Side-chain swaps in a minibinder against Borreliaceae holo-[acyl-carrier-protein] synthase

The target was holo-[acyl-carrier-protein] synthase from Borreliaceae.

Target sequence: MKSIGCDIIKVERFKNFLENKKKMERFFTHKEIENFKLKGGSIIESLAGKFAAKESLIKALSPLLQYKINYTLKDIEVIKSLKGNAEFCLHNEVEKFAIKMNLKLYLTISHEKEYAIAFVIVEN

Starting minibinder sequence: HHGYWRRVLPLMTPEQKKIFRLLVKAIRRALRQFAAANGVDRSEAEIRHDAKEIAASILRPIFGLPPQ

Folding the sequences together gives this model.
Amino acid sequence: MKSIGCDIIKVERFKNFLENKKKMERFFTHKEIENFKLKGGSIIESLAGKFAAKESLIKALSPLLQYKINYTLKDIEVIKSLKGNAEFCLHNEVEKFAIKMNLKLYLTISHEKEYAIAFVIVEN
Amino acid sequence: HHGYWRRVLPLMTPEQKKIFRLLVKAIRRALRQFAAANGVDRSEAEIRHDAKEIAASILRPIFGLPPQ
């Protein structure tokens, strides 16, 4: 095991995101946004979970960085694997760094009405 | 050495315990995935203990809990 990251977010922080398309598109890809629309109940819990996942990866990568990379939160896309687990799909400089370092990423998200938590393990 | 999580759990408020349980749940799943990917056989009791220790360690500075 190489590094870990964790983030804990109050779900209510995202209550205004659904009404602010610019905020949604600043932090989430079109694919992520479409996936939120397919959720039947608690879209803001899903938003909070994906945001916590992106922040957790940044925290886990920070001690591994030996040089500055430029990224946005959209470069850290959260997708659903074929098995149904949350996974990262990385883009641009973050993707290139992960490939260069041969990183393996493990992501879990837990959420309920009040809190979303993400936990990330980075290994090579 | 006794588990740090056992010493600090009674010090948590009900809201802090809710966060602790949620984090433990996430960590347990990550540890199972990690063990499976690496072909390591770990008991559920070992995973649960490690997850609670990791969760308590992460939450210590956030909740202002005593040092390990």
């Amino acid at each position: 095991m190489k590094s870990i990251g964790c983030d804990i977010i109050k779900v209510e922080r995202f209550k205004n995101f659904l009404e602010n398309k610019k905020k949604m598109e600043r932090f989430f890809t079109h694919k992520e946004i479409e996936n939120f629309k397919l959720k039947g109940g608690s879209i803001i819990e899903s938003l909070a979970g994906k945001f916590a996942a992106k922040e957790s990866l940044i925290k886990a990568l920070s001690p591994l960085l030996q040089y500055k990379i430029n990224y946005t939160l959209k470069d850290i896309e959260v997708i659903k694997s074929l098995k149904g687990n949350a996974e990262f799909c990385l883009h641009n400089e973050v993707e290139k760094f992960a490939i260069k370092m041969n990183l393996k990423l493990y992501l879990t998200i837990s959420h309920e009405k009040e809190y979303a938590i993400a936990f990330v393990i980075v290994e090579n | 050495h006794h588990g740090y999580w056992r010493r600090v759990l009674p010090l948590m408020t009900p809201e802090q315990k809710k966060i602790f349980r949620l984090l433990v749940k996430a960590i347990r799943r990550a540890l199972r995935q990690f063990a499976a990917a690496n072909g390591v056989d770990r008991s559920e009791a070992e995973i649960r203990h490690d997850a609670k220790e990791i969760a308590a360690s992460i939450l210590r500075p956030i909740f202002g809990l005593p040092p390990q």

All structures and binding effects described here were computed predictions, and none was measured.

Trial 1. The swap A30→E, in helix 2 of the binder, was predicted to weaken binding relative to the starting design. A30 had rested against the target's T108 and F119, whereas the glutamate variant could not be placed on the target with confidence. A site that suited a methyl group probably had trouble accommodating a longer, charged side chain. The starting design was retained.

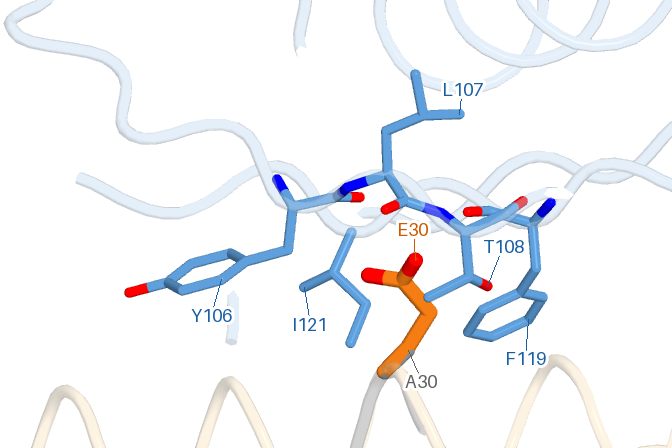
A30→E, with the variant laid onto the earlier design's pose, showing the old side chain in gray, the new one in orange and target residues Y106, L107, T108, F119 and I121 in blue. Dashes in these pictures mark polar contacts in a single prediction; a bond that most other predictions lack is treated as absent in the text.

Trial 2. With L23→A in helix 2, predicted binding was weaker. The binder's leucine had made nonpolar contact with C6 and I117 of the target, and no reliable binding arrangement emerged once it was shortened. Alanine probably could not reach far enough to cover this hydrophobic patch, and L23 stayed.

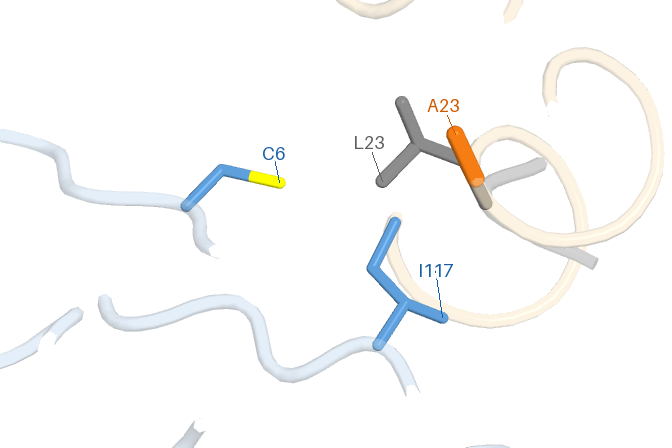
L23→A beside target residues C6 and I117.

Trial 3. R29→K, in helix 2, was predicted to strengthen binding. Arginine had lain against the target's T108 and formed hydrogen bonds to S110 and the backbone of I109. Lysine kept the T108 contact and the positive charge but made neither hydrogen bond, so the contacts did not explain the gain. The swap was carried forward, and this variant became the best design so far.

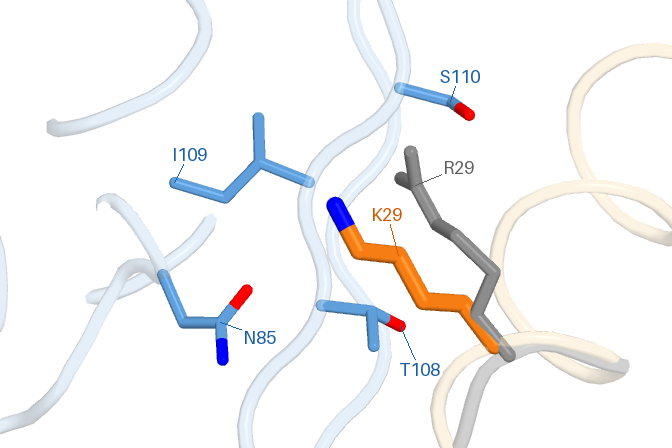
R29→K with target residues N85, T108, I109 and S110.

Trial 4. After I19→F in helix 2, the binder was much less likely to bind, by the model, than the best design so far. I19 had nestled against the target's I8 and Y115, but the position of the phenylalanine variant was uncertain. Both side chains are hydrophobic, which suggested that the difficulty lay in the size or flat shape of the ring. The swap was dropped.

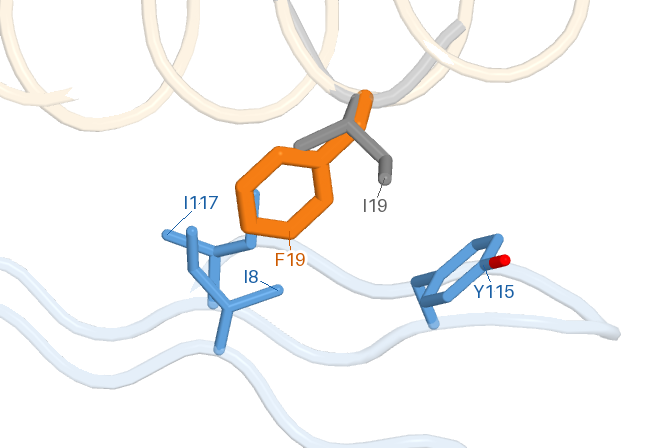
I19→F near target residues I8, Y115 and I117.

Trial 5. I19→G made the modelled interaction much weaker. It removed the side chain that had met I8 and Y115 of the target, and the model found no convincing complex. Lost hydrophobic contact was a likely cause, possibly compounded by glycine's tendency to destabilize helices. Isoleucine was kept.

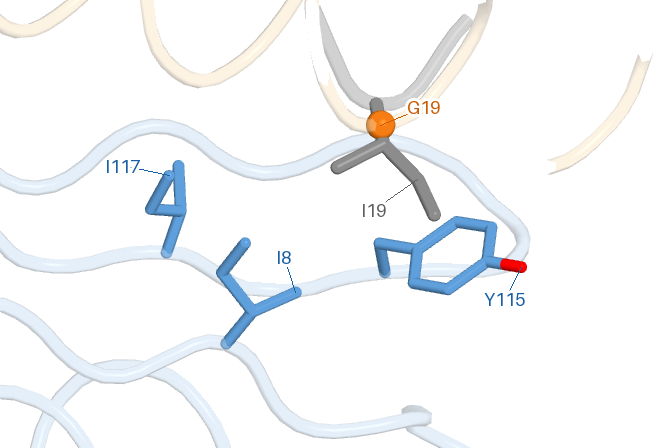
I19→G and the neighbouring target residues I8, Y115 and I117.

Trial 6. The helix 2 swap Q33→S was predicted to be very harmful and was not adopted. Q33 had only grazed the target's N85, Y106, L107 and T108, yet the serine variant had no dependable placement. Such light contacts did not account for so large an effect, although serine's lower preference for helices may have contributed.

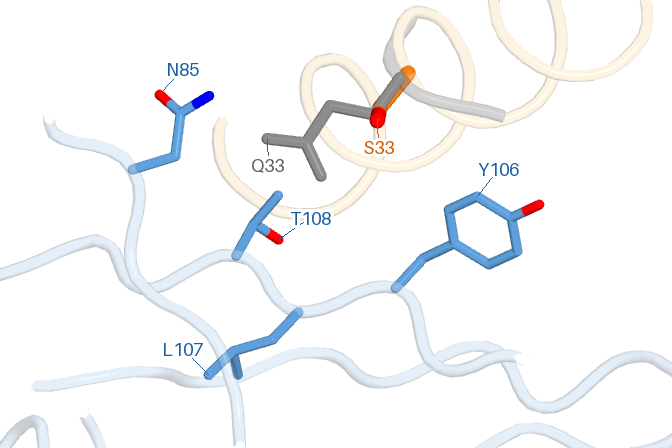
Q33→S alongside target residues N85, Y106, L107 and T108.

Trial 7. With I19→W, predicted binding was far weaker. Isoleucine's fit against the target's I8 and Y115 gave way to an uncertain complex, and the swap was discarded. Taken with the phenylalanine and glycine results, this suggested a site suited to a medium-sized aliphatic side chain, where both added bulk and an empty space were costly.

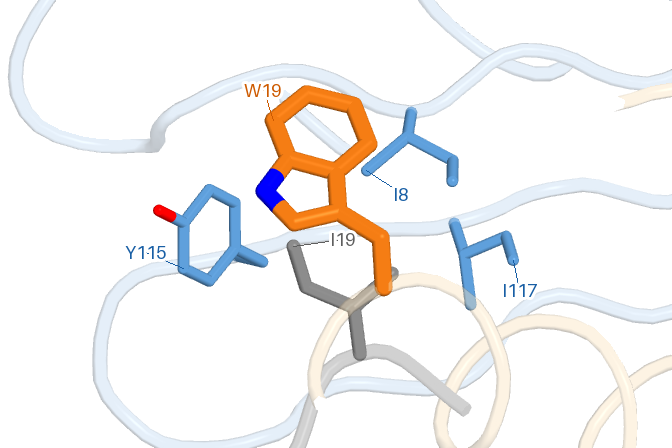
I19→W with target residues I8, Y115 and I117.

Trial 8. A26→L, in helix 2, was predicted to weaken binding greatly. A26 had sat close enough to the target's strand to form a backbone hydrogen bond with T108, while the leucine variant could not be reliably positioned. Leucine has the same backbone groups, so its larger side chain probably prevented that close approach. Alanine remained.

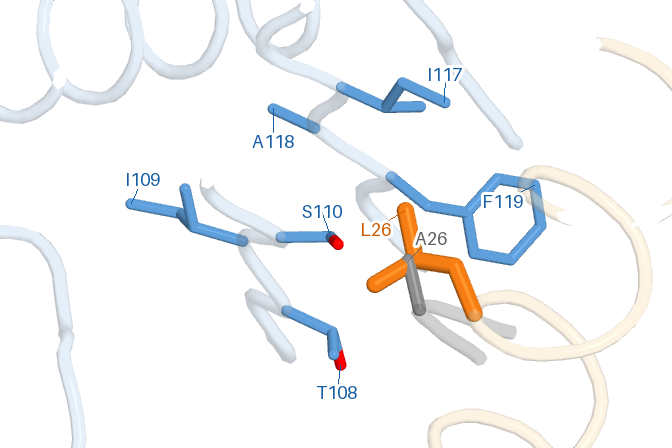
A26→L among target residues T108, I109, S110, I117, A118 and F119.

Trial 9. The swap A30→Q left the binder much less likely to bind, by the model, and was set aside. No trustworthy arrangement replaced alanine's contact with the target's T108 and F119. Glutamine is about the size of glutamate but neutral, so the two results pointed to length or polarity, rather than charge alone, as the problem at this position.

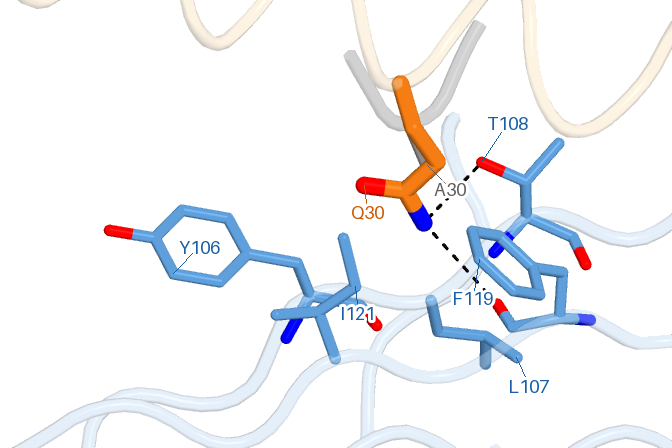
A30→Q near target residues Y106, L107, T108, F119 and I121.

Trial 10. When E15→L was introduced in helix 2, the modelled interaction became much weaker. The binder's glutamate had both leaned on the target's Y115 and formed a hydrogen bond with it. Leucine still touched the tyrosine, but its side chain could not accept a hydrogen bond. The polar interaction therefore appeared to be worth more than a purely hydrophobic contact, and E15 was retained.

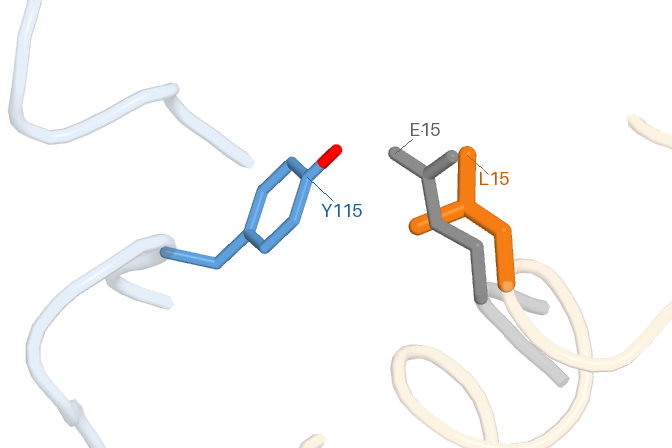
E15→L beside target residue Y115.

Trial 11. A37→V, in helix 2, was predicted to be strongly harmful. A37 had lain against the target's Y106, and with valine the model could not settle on a bound arrangement. Valine branches next to the backbone, so it may have crowded the tyrosine or suited the helix less well. The swap was not kept.

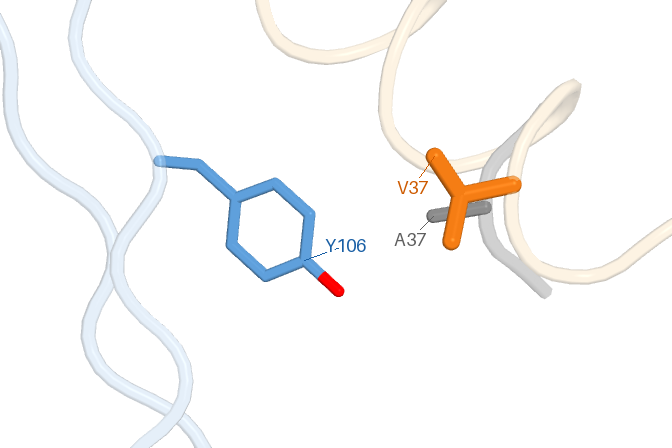
A37→V next to target residue Y106.

Trial 12. With K18→R in helix 2, predicted binding was much weaker, and lysine stayed. K18 had formed a salt bridge with the target's E114, and arginine formed one too. The contacts thus left the loss unexplained, and conserving the charge and its partner was not enough to make the two residues interchangeable.

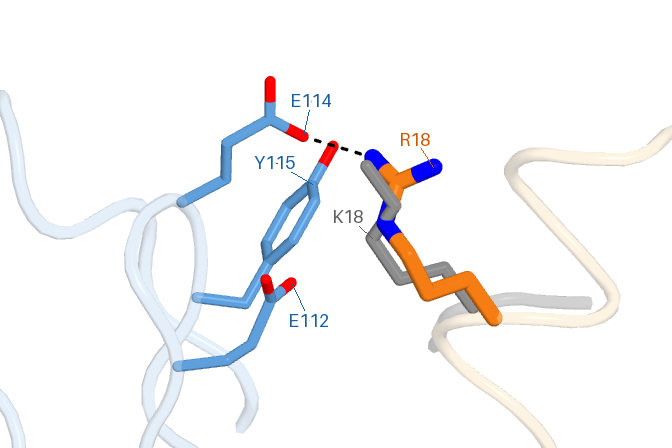
K18→R with target residues E112, E114 and Y115.

Trial 13. D50→E, in helix 3 of the binder, was predicted to be helpful. Neither aspartate nor glutamate made a persistent contact with the target, so the interface offered no direct explanation. Glutamate generally favors helices more than aspartate does and may have supported the binder's own fold. E50 joined K29 in the best design so far.

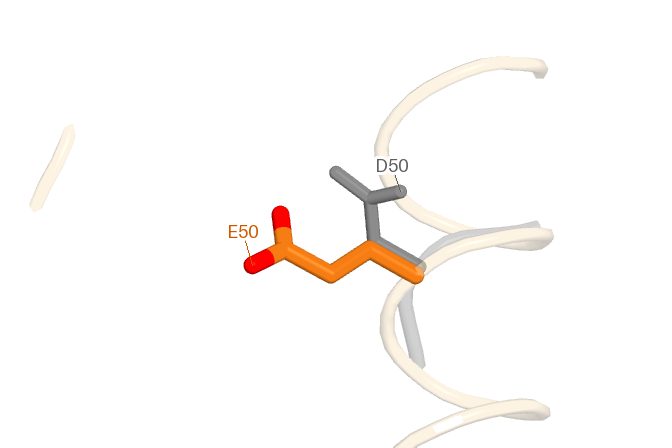
D50→E, with no target residue close enough to be drawn.

Trial 14. The helix 2 swap F34→M made the modelled interaction much stronger. Phenylalanine had contacted the target's M1, Y106, I121 and E123; methionine kept Y106, I121 and E123 and met K2 in place of M1. Elsewhere, the binder's A26 gained a backbone hydrogen bond to the target's S110. The slimmer, flexible side chain may have let the helix seat better on the strands while still supplying nonpolar contact. M34 was carried forward with K29 and E50.

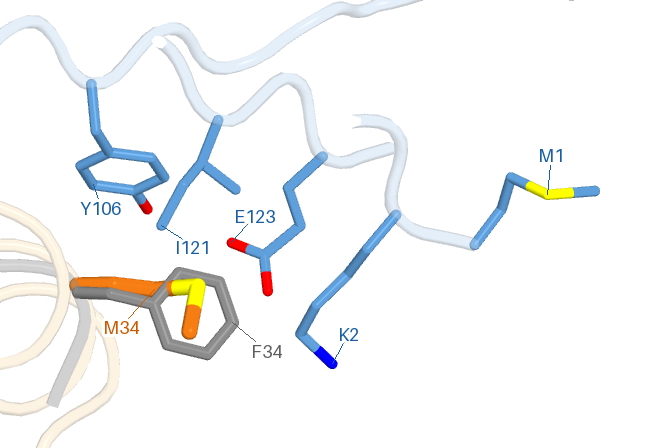
F34→M among target residues M1, K2, Y106, I121 and E123.

Trial 15. I27→Y, in helix 2, was predicted to weaken binding sharply relative to the best design so far. I27 had pressed against the target's F119, and the tyrosine variant yielded no credible placement. Although aromatic rings can pair favorably, this site probably lacked room for another ring or a partner for its hydroxyl group. Isoleucine was kept.

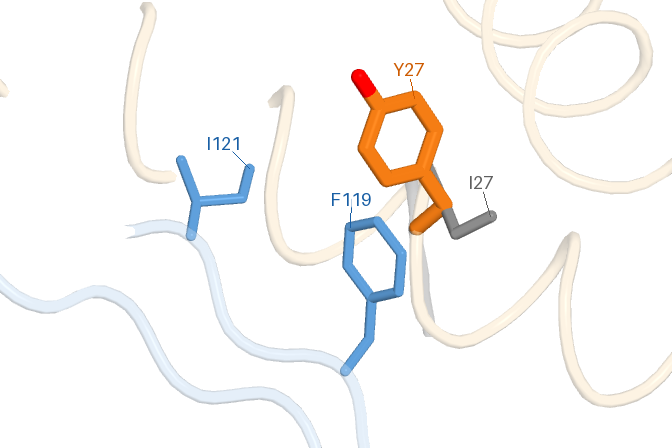
I27→Y beside target residues F119 and I121.

Trial 16. I19→F, now made in the design carrying E50 and M34, was predicted to be harmful. This time phenylalanine was modelled against the target's I8 and Y115, as isoleucine had been. However, the binder's E15 no longer rested on Y115, and its A26 lost the backbone hydrogen bond to the target's S110. The ring seemed to fit locally at the expense of contacts elsewhere along the helix, and the swap was again dropped.

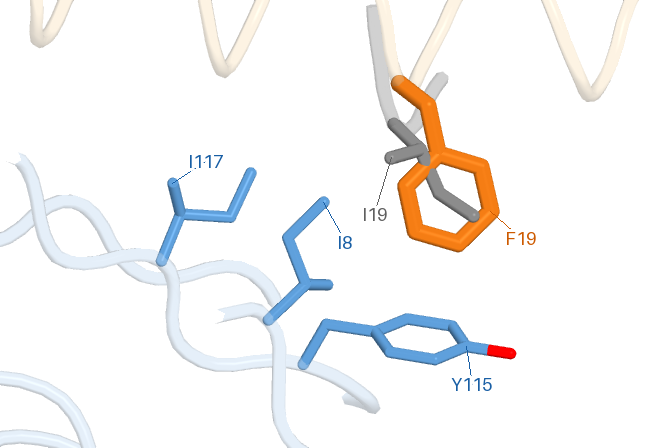
I19→F with target residues I8, Y115 and I117.

Trial 17. After N38→L in helix 2, the binder was far less likely to bind, by the model. Asparagine had formed a hydrogen bond with the target's E123, which leucine merely brushed. The binder also lost the contact of M34 with E123 and the backbone hydrogen bond of A26 with S110. A hydrogen-bond donor probably helped anchor this end of the helix beside the carboxylate, and N38 was retained.

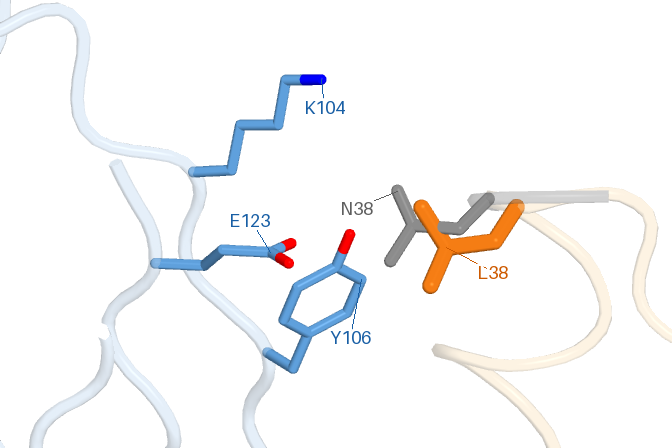
N38→L near target residues K104, Y106 and E123.

Trial 18. K29→Q was predicted to be harmless, leaving modelled binding about the same. Glutamine lay against the target's T108 as lysine had, although the binder's A30 lost its own contact with that threonine. A positive charge therefore seemed unnecessary at position 29, where both residues were less bulky than the original arginine. With no clear gain, the best design so far kept K29.

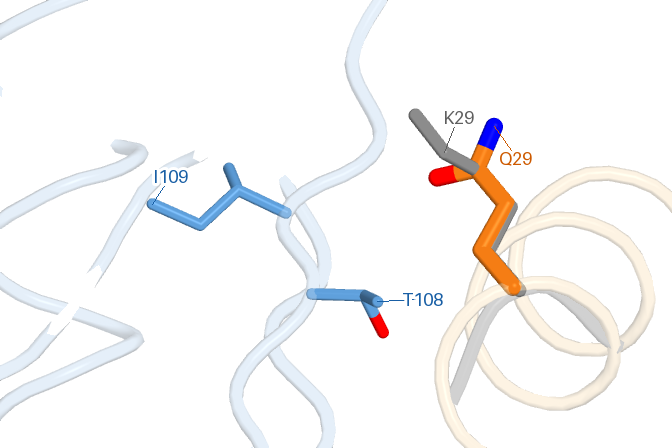
K29→Q beside target residues T108 and I109.

Trial 19. With L23→Y, the modelled interaction became much weaker. Tyrosine preserved leucine's contacts with the target's C6 and I117 and also reached I8. Elsewhere, the binder's E15 no longer rested on Y115, its L22 lost contact with I117, and its A26 lost the backbone hydrogen bond to S110. The ring probably displaced its neighbours, which, together with the alanine result, suggested that leucine was close to the size this site could use. The swap was discarded.

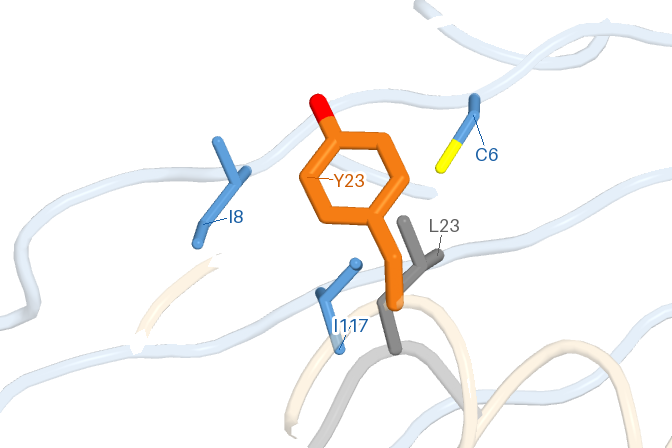
L23→Y with target residues C6, I8 and I117.

The best design overall was the one from trial 14, which combined R29→K, D50→E and F34→M. Its predicted binding was much stronger than that of the starting design, and its interface was modelled with confidence.

Final minibinder sequence: HHGYWRRVLPLMTPEQKKIFRLLVKAIRKALRQMAAANGVDRSEAEIRHEAKEIAASILRPIFGLPPQ

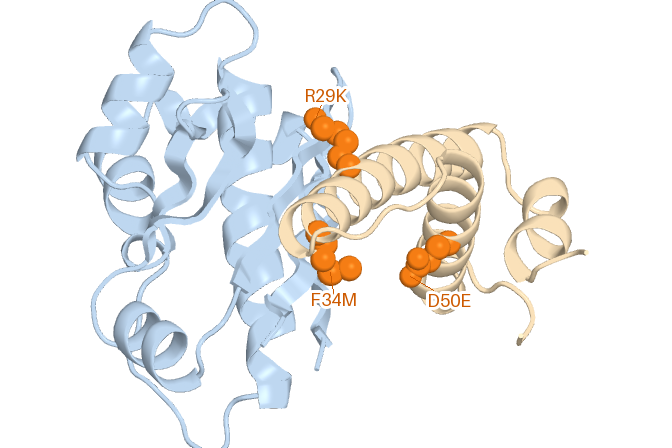
The whole final complex, with the target in pale blue, the binder in pale orange and the side chains that differ from the start as orange spheres.

Taken together, the predictions favored a binder that laid helix 2 closely across the target's strands. Medium-sized aliphatic side chains suited the hydrophobic part of the site, with the binder's I19 on the target's I8 and Y115, L23 on C6 and I117, and I27 on F119. Alanine was preferred at binder positions 26, 30 and 37, facing the target's T108, F119 and Y106, and flexible methionine was preferred to phenylalanine at position 34. The binder's L22 contacted the target's S110, H111, E112, Y115 and I117, and helix 3 brought I54 and I58 onto F119, but these positions were not varied.

Toward the ends of the interface, the predictions favored specific polar partners: the binder's E15 for the target's Y115, K18 for E114, and N38 for E123. Lysine or glutamine served at binder position 29. Glutamine was preferred to serine at 33, and glutamate to aspartate at 50, for reasons the contacts did not reveal. The changes to avoid, by the model, were aromatic rings at 19, 23 or 27, truncation at 19 or 23, larger side chains at the interface alanines, leucine in place of the hydrogen-bonding residues at 15 and 38, and arginine at 18.